The starting design is a 94-residue helical minibinder that rests mainly by its fourth helix against its target, 8-oxo-dGTP diphosphatase from Cyanophyceae. All structures and binding outcomes here are computed predictions, with no experiment behind them.

Target: MHKIQGCVIILFNSDNKILLVLRDNKESIPFPNSWNLLGGFIEKGESPEECIRREIREEIEIELGNIKFFQKYTVYDREHYIFWKQINLDLTQVKLNEGQRLAYFSKDELEKYQLAFQCNKILNDFFSLVL

Starting design: SLEQYKKIIKLLKELVESFKNLSEETIPEILKKVEEIAEEIKKLPDSDLKNEILKAIEELIEALKNKNFEAIKELVHVVRLFIEIAEKEAKREQ

This is the structural model for those sequences.
Amino acid sequence: MHKIQGCVIILFNSDNKILLVLRDNKESIPFPNSWNLLGGFIEKGESPEECIRREIREEIEIELGNIKFFQKYTVYDREHYIFWKQINLDLTQVKLNEGQRLAYFSKDELEKYQLAFQCNKILNDFFSLVL
Amino acid sequence: SLEQYKKIIKLLKELVESFKNLSEETIPEILKKVEEIAEEIKKLPDSDLKNEILKAIEELIEALKNKNFEAIKELVHVVRLFIEIAEKEAKREQ
Repeated sequence: MHKIQGCVIILFNSDNKILLVLRDNKESIPFPNSWNLLGGFIEKGESPEECIRREIREEIEIELGNIKFFQKYTVYDREHYIFWKQINLDLTQVKLNEGQRLAYFSKDELEKYQLAFQCNKILNDFFSLVL
Repeated sequence: SLEQYKKIIKLLKELVESFKNLSEETIPEILKKVEEIAEEIKKLPDSDLKNEILKAIEELIEALKNKNFEAIKELVHVVRLFIEIAEKEAKREQ
């Protein structure tokens, strides 16, 4: 069994809209051209919190302040650590270094999309338990 | 290193491409290609990434031998995840 560890962060604005990134349209990767939570894979010797801070710095060039842990999910013996933070980002000012584009989604909009990986379940749980 | 990640990416893309025509009839051809790619990966310098990729490929070889199509589909998905990991690492090294 494989052990790939990942981290993602649920960033939402004061209107409770969730920030997602449209994954690159490459046949070589899973879920091409699909909306995903920001995040990535945990490197050797890195804690999940260190991972998400590094990923956000690399992907959108933002230093996160305080963040909160939500839950850990397991898929195909992969572990995903889920963090969250309320933050109001002006997407016209944010640089995106990975993926096609960023967008905010309302809860109702999210129910209409099949998101990448386990994002639909993660966000449904998050709306039920945190928001 | 960048060169190691580029070699991994190339080999894993070749591996995934070989599953384009997966069927009971093509399994022997696919199995031969997967085994050749595994031997090429074994020649690379040792790393945690290399070891995890080889574990996935060994499971994929067993799934092919057993004609376990659900396991094959799952393991090809895992290989595509390793491609994404390697591509991100290569970008960081540039």

On binder helix 4, Leu81, Phe82 and Ile85 meet a hydrophobic patch around target Ile4 and Phe41. The binder's Arg80 holds the target loop from Glu27 to Ile29, while its Lys88 and Arg92 pair with target glutamates. This is the initial working design, which is replaced only when an edit improves on it.

## Round 1: Asp48

With glutamine in place of Asp48, the binder is predicted to bind worse. The aspartate, on helix 3, forms a salt bridge with target Lys44, and the variant cannot be placed reliably. A neutral amide probably cannot stand in for that charge.

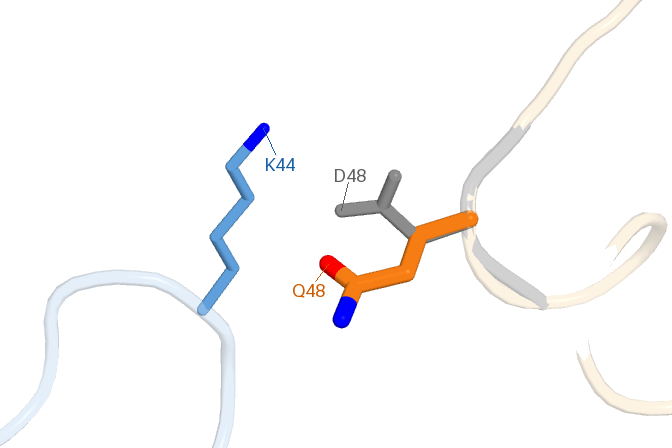
Glutamine in place of Asp48, overlaid on the earlier pose near target Lys44, with the old side chain gray, the new one orange and target residues blue. Each close-up shows one of several predicted models, with close polar atoms joined by dashes; the text follows the consensus of the predictions, so the two can differ.

## Round 2: Ala56

For valine in place of Ala56, predicted binding is essentially unchanged. The helix 3 alanine has no lasting contact, whereas the larger valine reaches target His2. That extra packing seems to add little, so alanine stays.

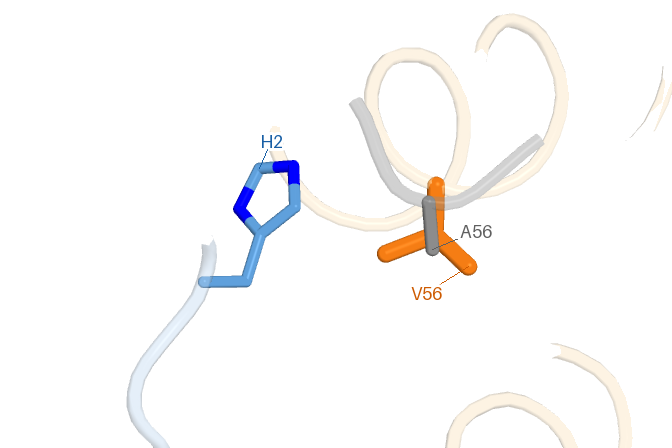
Valine in place of Ala56, with target His2.

## Round 3: Glu52

The variant with histidine in place of Glu52 underperforms the working design in modelled binding. This helix 3 glutamate only grazes target His2 and Lys3, yet the variant's pose is uncertain. Lost attraction to the lysine may contribute, but such faint contacts explain little.

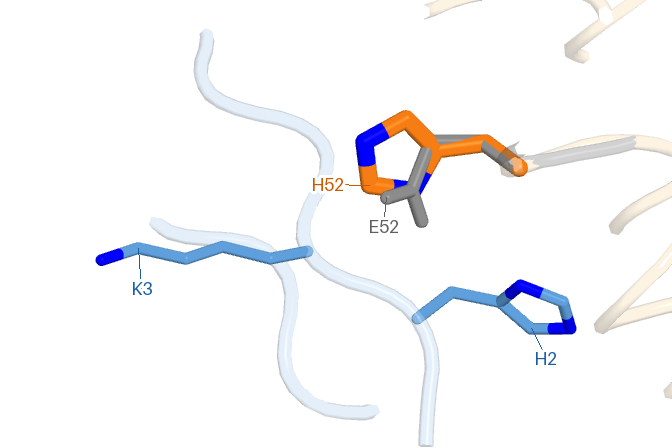
Histidine in place of Glu52, overlaid on the earlier pose near target His2 and Lys3.

## Round 4: Glu59

With tyrosine in place of binder Glu59, the modelled complex seems more loosely bound. The glutamate, also on helix 3, has no steady partner, and the variant finds no dependable pose. The contacts do not explain this loss.

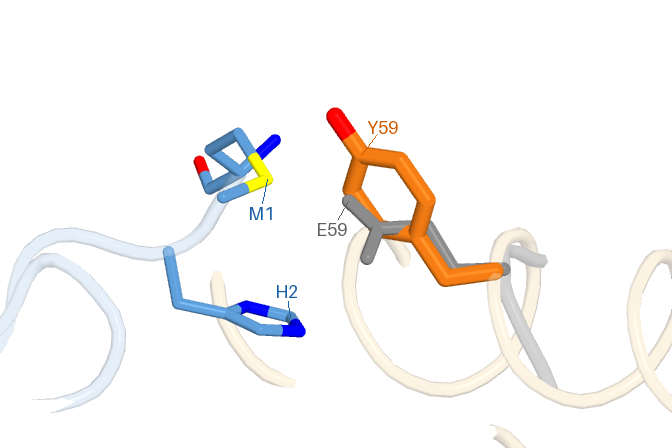
Tyrosine in place of binder Glu59, overlaid on the earlier pose near target Met1 and His2.

## Round 5: Lys13

For leucine in place of Lys13, the prediction is likely no change. Both side chains reach from helix 1 to lie against target Ser28, suggesting that this contact needs no charge. Lysine stays.

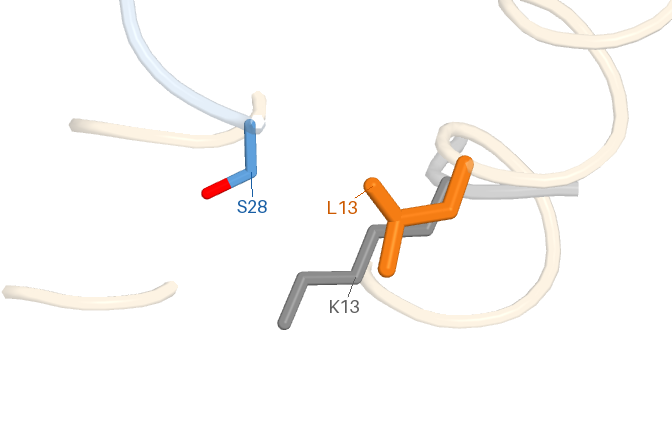
Leucine in place of Lys13, with target Ser28.

## Round 6: Asp48

With glycine in place of Asp48, the binder is expected to bind worse. Nothing remains to pair with target Lys44, and no clear pose emerges. Glycine can also loosen a helix, but the similar result with glutamine points toward the missing charge.

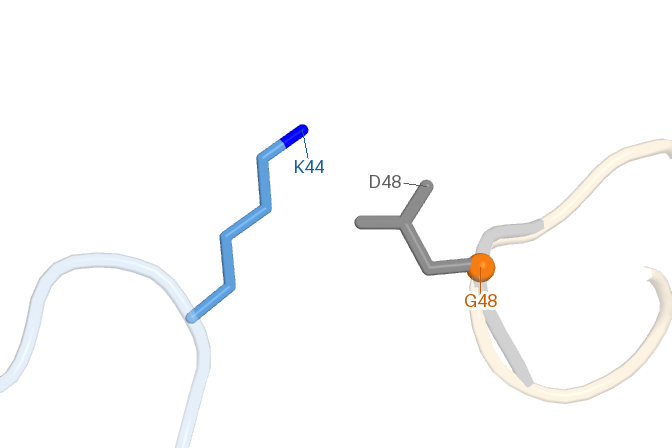
Glycine in place of Asp48, overlaid on the earlier pose near target Lys44.

## Round 7: Arg92

Leucine in place of Arg92 weakens predicted binding relative to the working design. Near the end of helix 4, the arginine forms salt bridges with target Glu43 and Glu58, despite the like charge of nearby target Arg54. The variant has no convincing pose, probably because leucine offers these acids nothing.

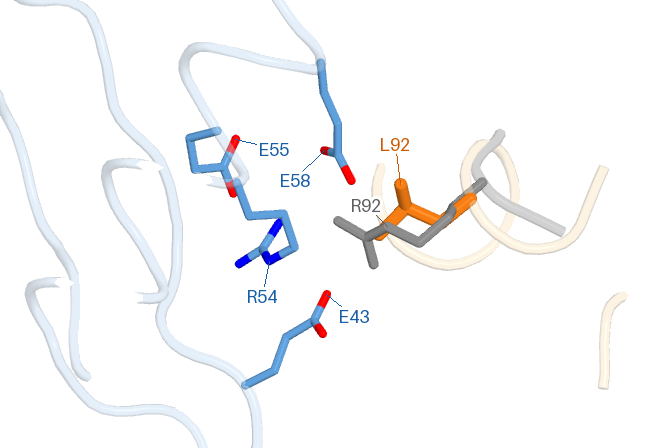
Leucine in place of Arg92, overlaid on the earlier pose near target Glu43, Arg54, Glu55 and Glu58.

## Round 8: Phe82

The variant with tyrosine in place of Phe82 far outperforms the working design in predicted binding, and replaces it. Either ring leans on target Ile4, so local contacts do not explain the added hydroxyl's benefit.

Elsewhere, binder Ile9 gains contact with target Ser28 and binder Glu59 with target Tyr76, while binder Lys13 takes over Arg80's hydrogen bond to the target's Glu27 backbone. Binder Arg80 and Leu81 lose some loop packing. The gain may come from this broader resettling.

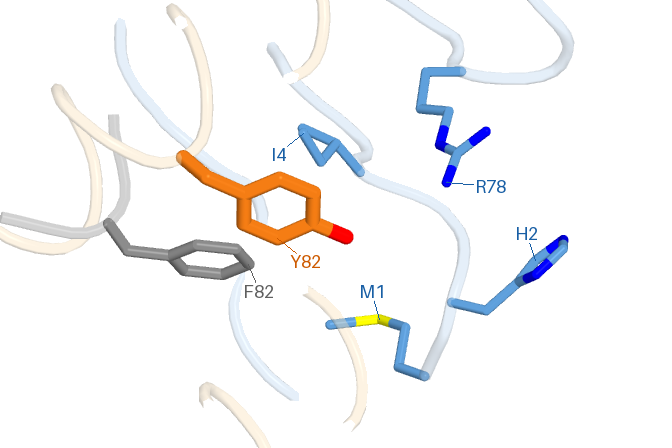
Tyrosine in place of Phe82, with target Met1, His2, Ile4 and Arg78.

## Round 9: Ile9

With valine in place of Ile9, the modelled complex seems about as tightly bound. The shorter helix 1 side chain still reaches target Ser28, which apparently suffices, although binder Lys88 slips off target Phe41. Isoleucine stays.

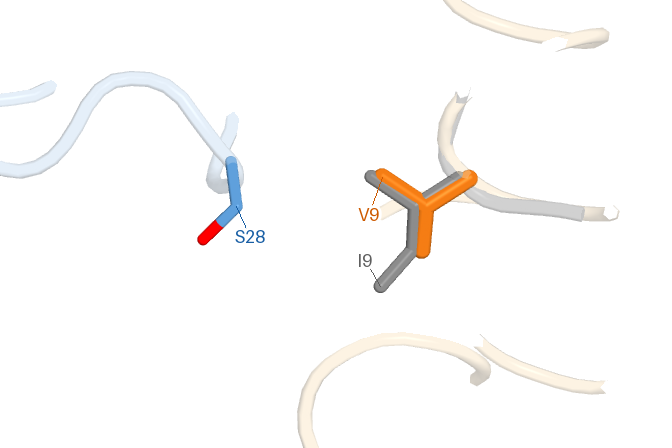
Valine in place of Ile9, with target Ser28.

## Round 10: Leu81

For methionine in place of Leu81, the prediction is much worse binding. From helix 4, leucine nestles among target Ile4, Phe41, His80 and Phe117. Methionine keeps Ile4 and Phe41 but trades the others for target Arg78. A flexible, unbranched chain probably fills this patch less snugly.

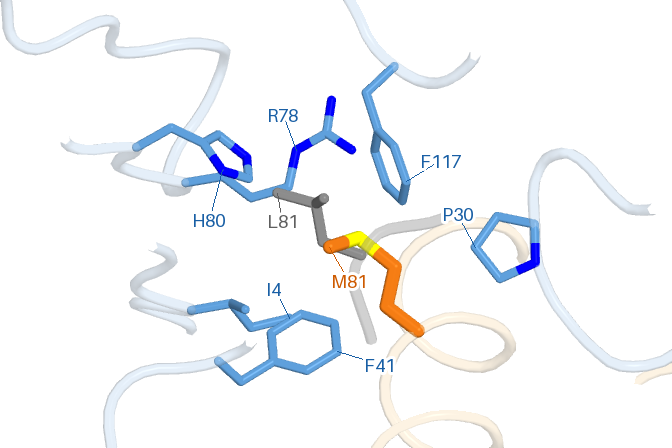
Methionine in place of Leu81, with target Ile4, Pro30, Phe41, Arg78, His80 and Phe117.

## Round 11: Glu74

With aspartate in place of Glu74, the binder is predicted to bind far worse. This helix 4 glutamate lies against target Val75 and Tyr76 and hydrogen-bonds to the latter's backbone. Aspartate keeps the charge but yields no reliable pose, suggesting that reach matters.

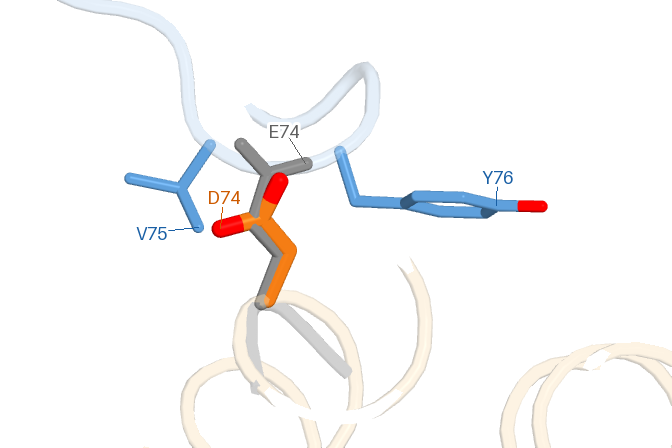
Aspartate in place of Glu74, overlaid on the earlier pose near target Val75 and Tyr76.

## Round 12: Ala56

Glutamine in place of Ala56 sharply weakens computed binding. Alanine now brushes target Arg78, and the variant's placement is doubtful. Valine was tolerated in the starting design, so the trouble may be glutamine's length or polarity, or the changed surroundings.

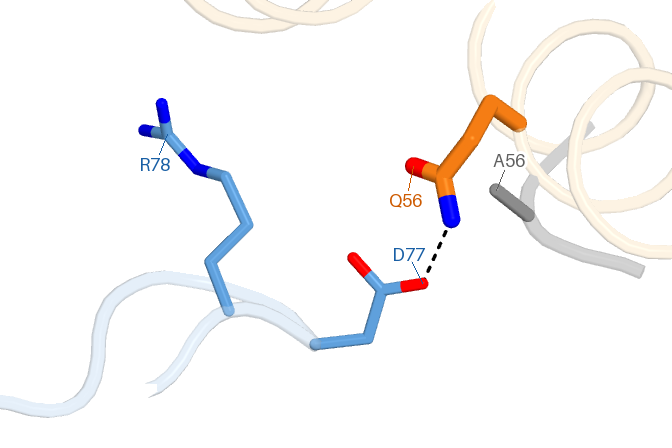
Glutamine in place of Ala56, with target Asp77 and Arg78.

## Round 13: Glu89

The variant with arginine in place of Glu89 outperforms the working design in predicted binding, and the edit is carried forward alongside Tyr82. The helix 4 glutamate has no steady contact, and arginine only skims target Glu43, but a positive charge plausibly suits this acidic neighbourhood.

The pose also shifts, which may contribute. Binder Asp48 and Glu74 gain salt bridges to target Lys44 and Arg78 respectively, and binder His77 meets target Pro30, while helix 1 gives up some loop contacts.

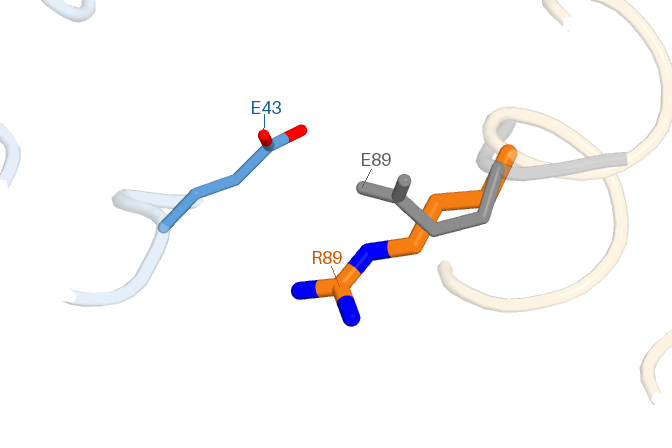
Arginine in place of Glu89 near target Glu43, with the old binder overlaid on the new pose.

## Round 14: Arg80

With asparagine in place of Arg80, the modelled complex seems far more loosely bound. Arginine stretches from helix 4 along target Ser28, Ile29 and Pro30, hydrogen-bonding to the backbone of Glu27 and Ile29. Asparagine keeps only Pro30, and is presumably too short to hold the loop.

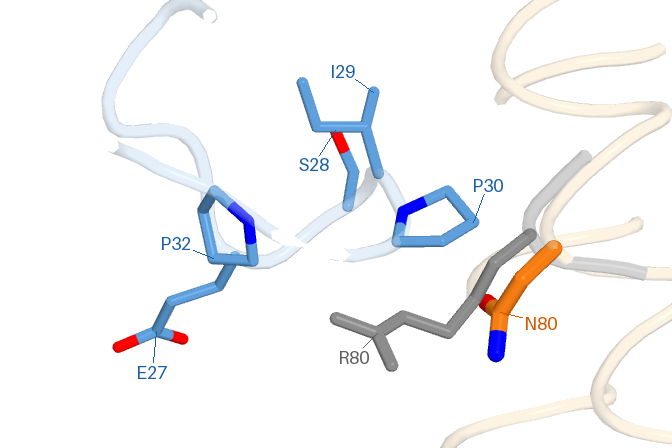
Asparagine in place of Arg80, with target Glu27, Ser28, Ile29, Pro30 and Pro32.

## Round 15: Glu74

For aspartate in place of Glu74, now with Arg89 present, the prediction is worse binding. In this pose glutamate rests on target Tyr76 and pairs with target Arg78. Aspartate loses the salt bridge and hardly reaches the tyrosine. New contacts elsewhere do not compensate, so length again seems important.

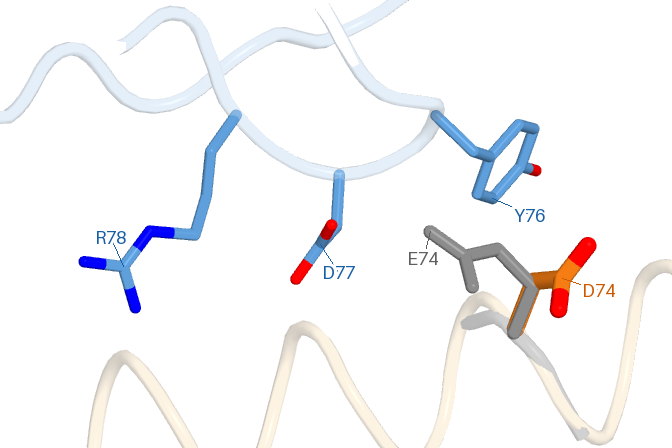
Aspartate in place of Glu74, with target Tyr76, Asp77 and Arg78.

## Round 16: His77

With isoleucine in place of His77, the binder is expected to bind worse. The helix 4 histidine sits against target Pro30, whereas isoleucine merely grazes target Pro30 and Arg78. A flat ring probably fits against proline better than a branched chain does.

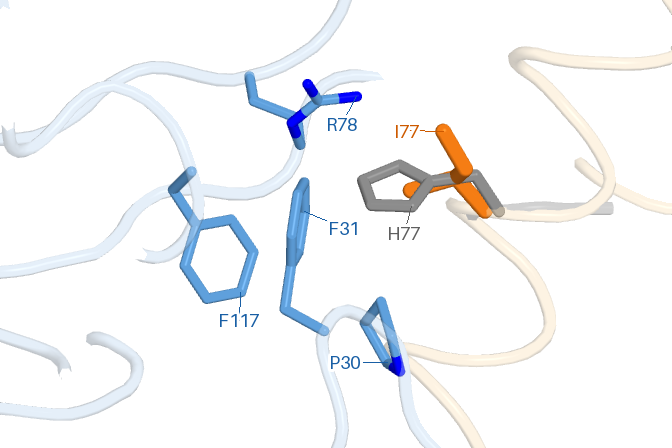
Isoleucine in place of His77, with target Pro30, Phe31, Arg78 and Phe117.

## Round 17: Lys88

Isoleucine in place of Lys88 greatly weakens predicted binding. This helix 4 lysine lays its hydrocarbon stem on target Phe41 and pairs its charged tip with target Glu55, Glu59 and Glu98. Isoleucine keeps only Phe41, and the pose shifts, breaking the salt bridges of binder Asp48 and Glu74. Leaving the acidic cluster unpaired is the likely cause.

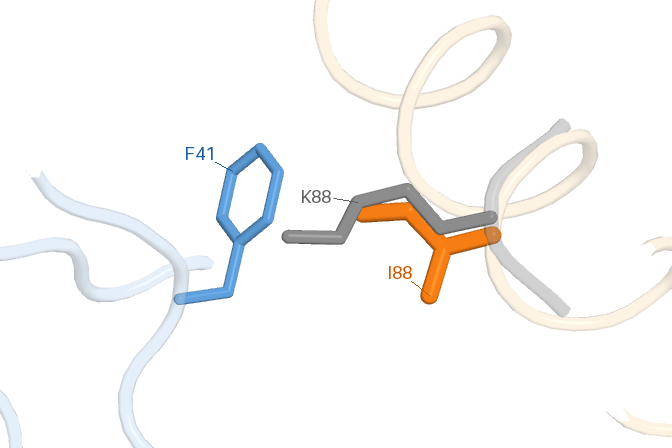
Isoleucine in place of Lys88 near target Phe41, with the old binder overlaid on the new pose.

## What this target wants

The best design carries tyrosine in place of Phe82 and arginine in place of Glu89. Its interface is modelled with confidence, and it is predicted to bind far better than the start.

Final design: SLEQYKKIIKLLKELVESFKNLSEETIPEILKKVEEIAEEIKKLPDSDLKNEILKAIEELIEALKNKNFEAIKELVHVVRLYIEIAEKRAKREQ

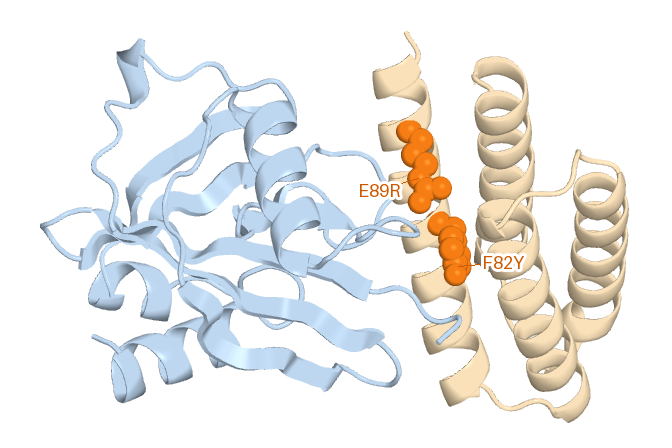
The final complex, with the target pale blue, the binder pale orange and the changed side chains, Tyr82 and Arg89, as orange spheres.

The predictions favor an interface carried by binder helix 4, with a hydrophobic centre and charged flanks. At the centre, Leu81 and Ile85 cover target Ile4 and Phe41, with tyrosine preferred to phenylalanine at binder position 82. Against the target's loop, they favor the ring of binder His77 and the long, hydrogen-bonding Arg80.

Toward the target's glutamates, they favor positive side chains at binder positions 88, 89 and 92. Toward target Lys44 and Arg78, they favor acids: aspartate at binder position 48 and the longer glutamate at 74. Binder Glu84, Glu87 and Lys91 also make polar contacts but, like Ile85, go untested.

The predictions argue against shortening binder residues 74 or 80, removing the charge at 48, 88 or 92, or putting methionine at 81. Even the sparsely contacting helix 3 positions 52, 56 and 59 call for care, since edits there can also cost predicted binding.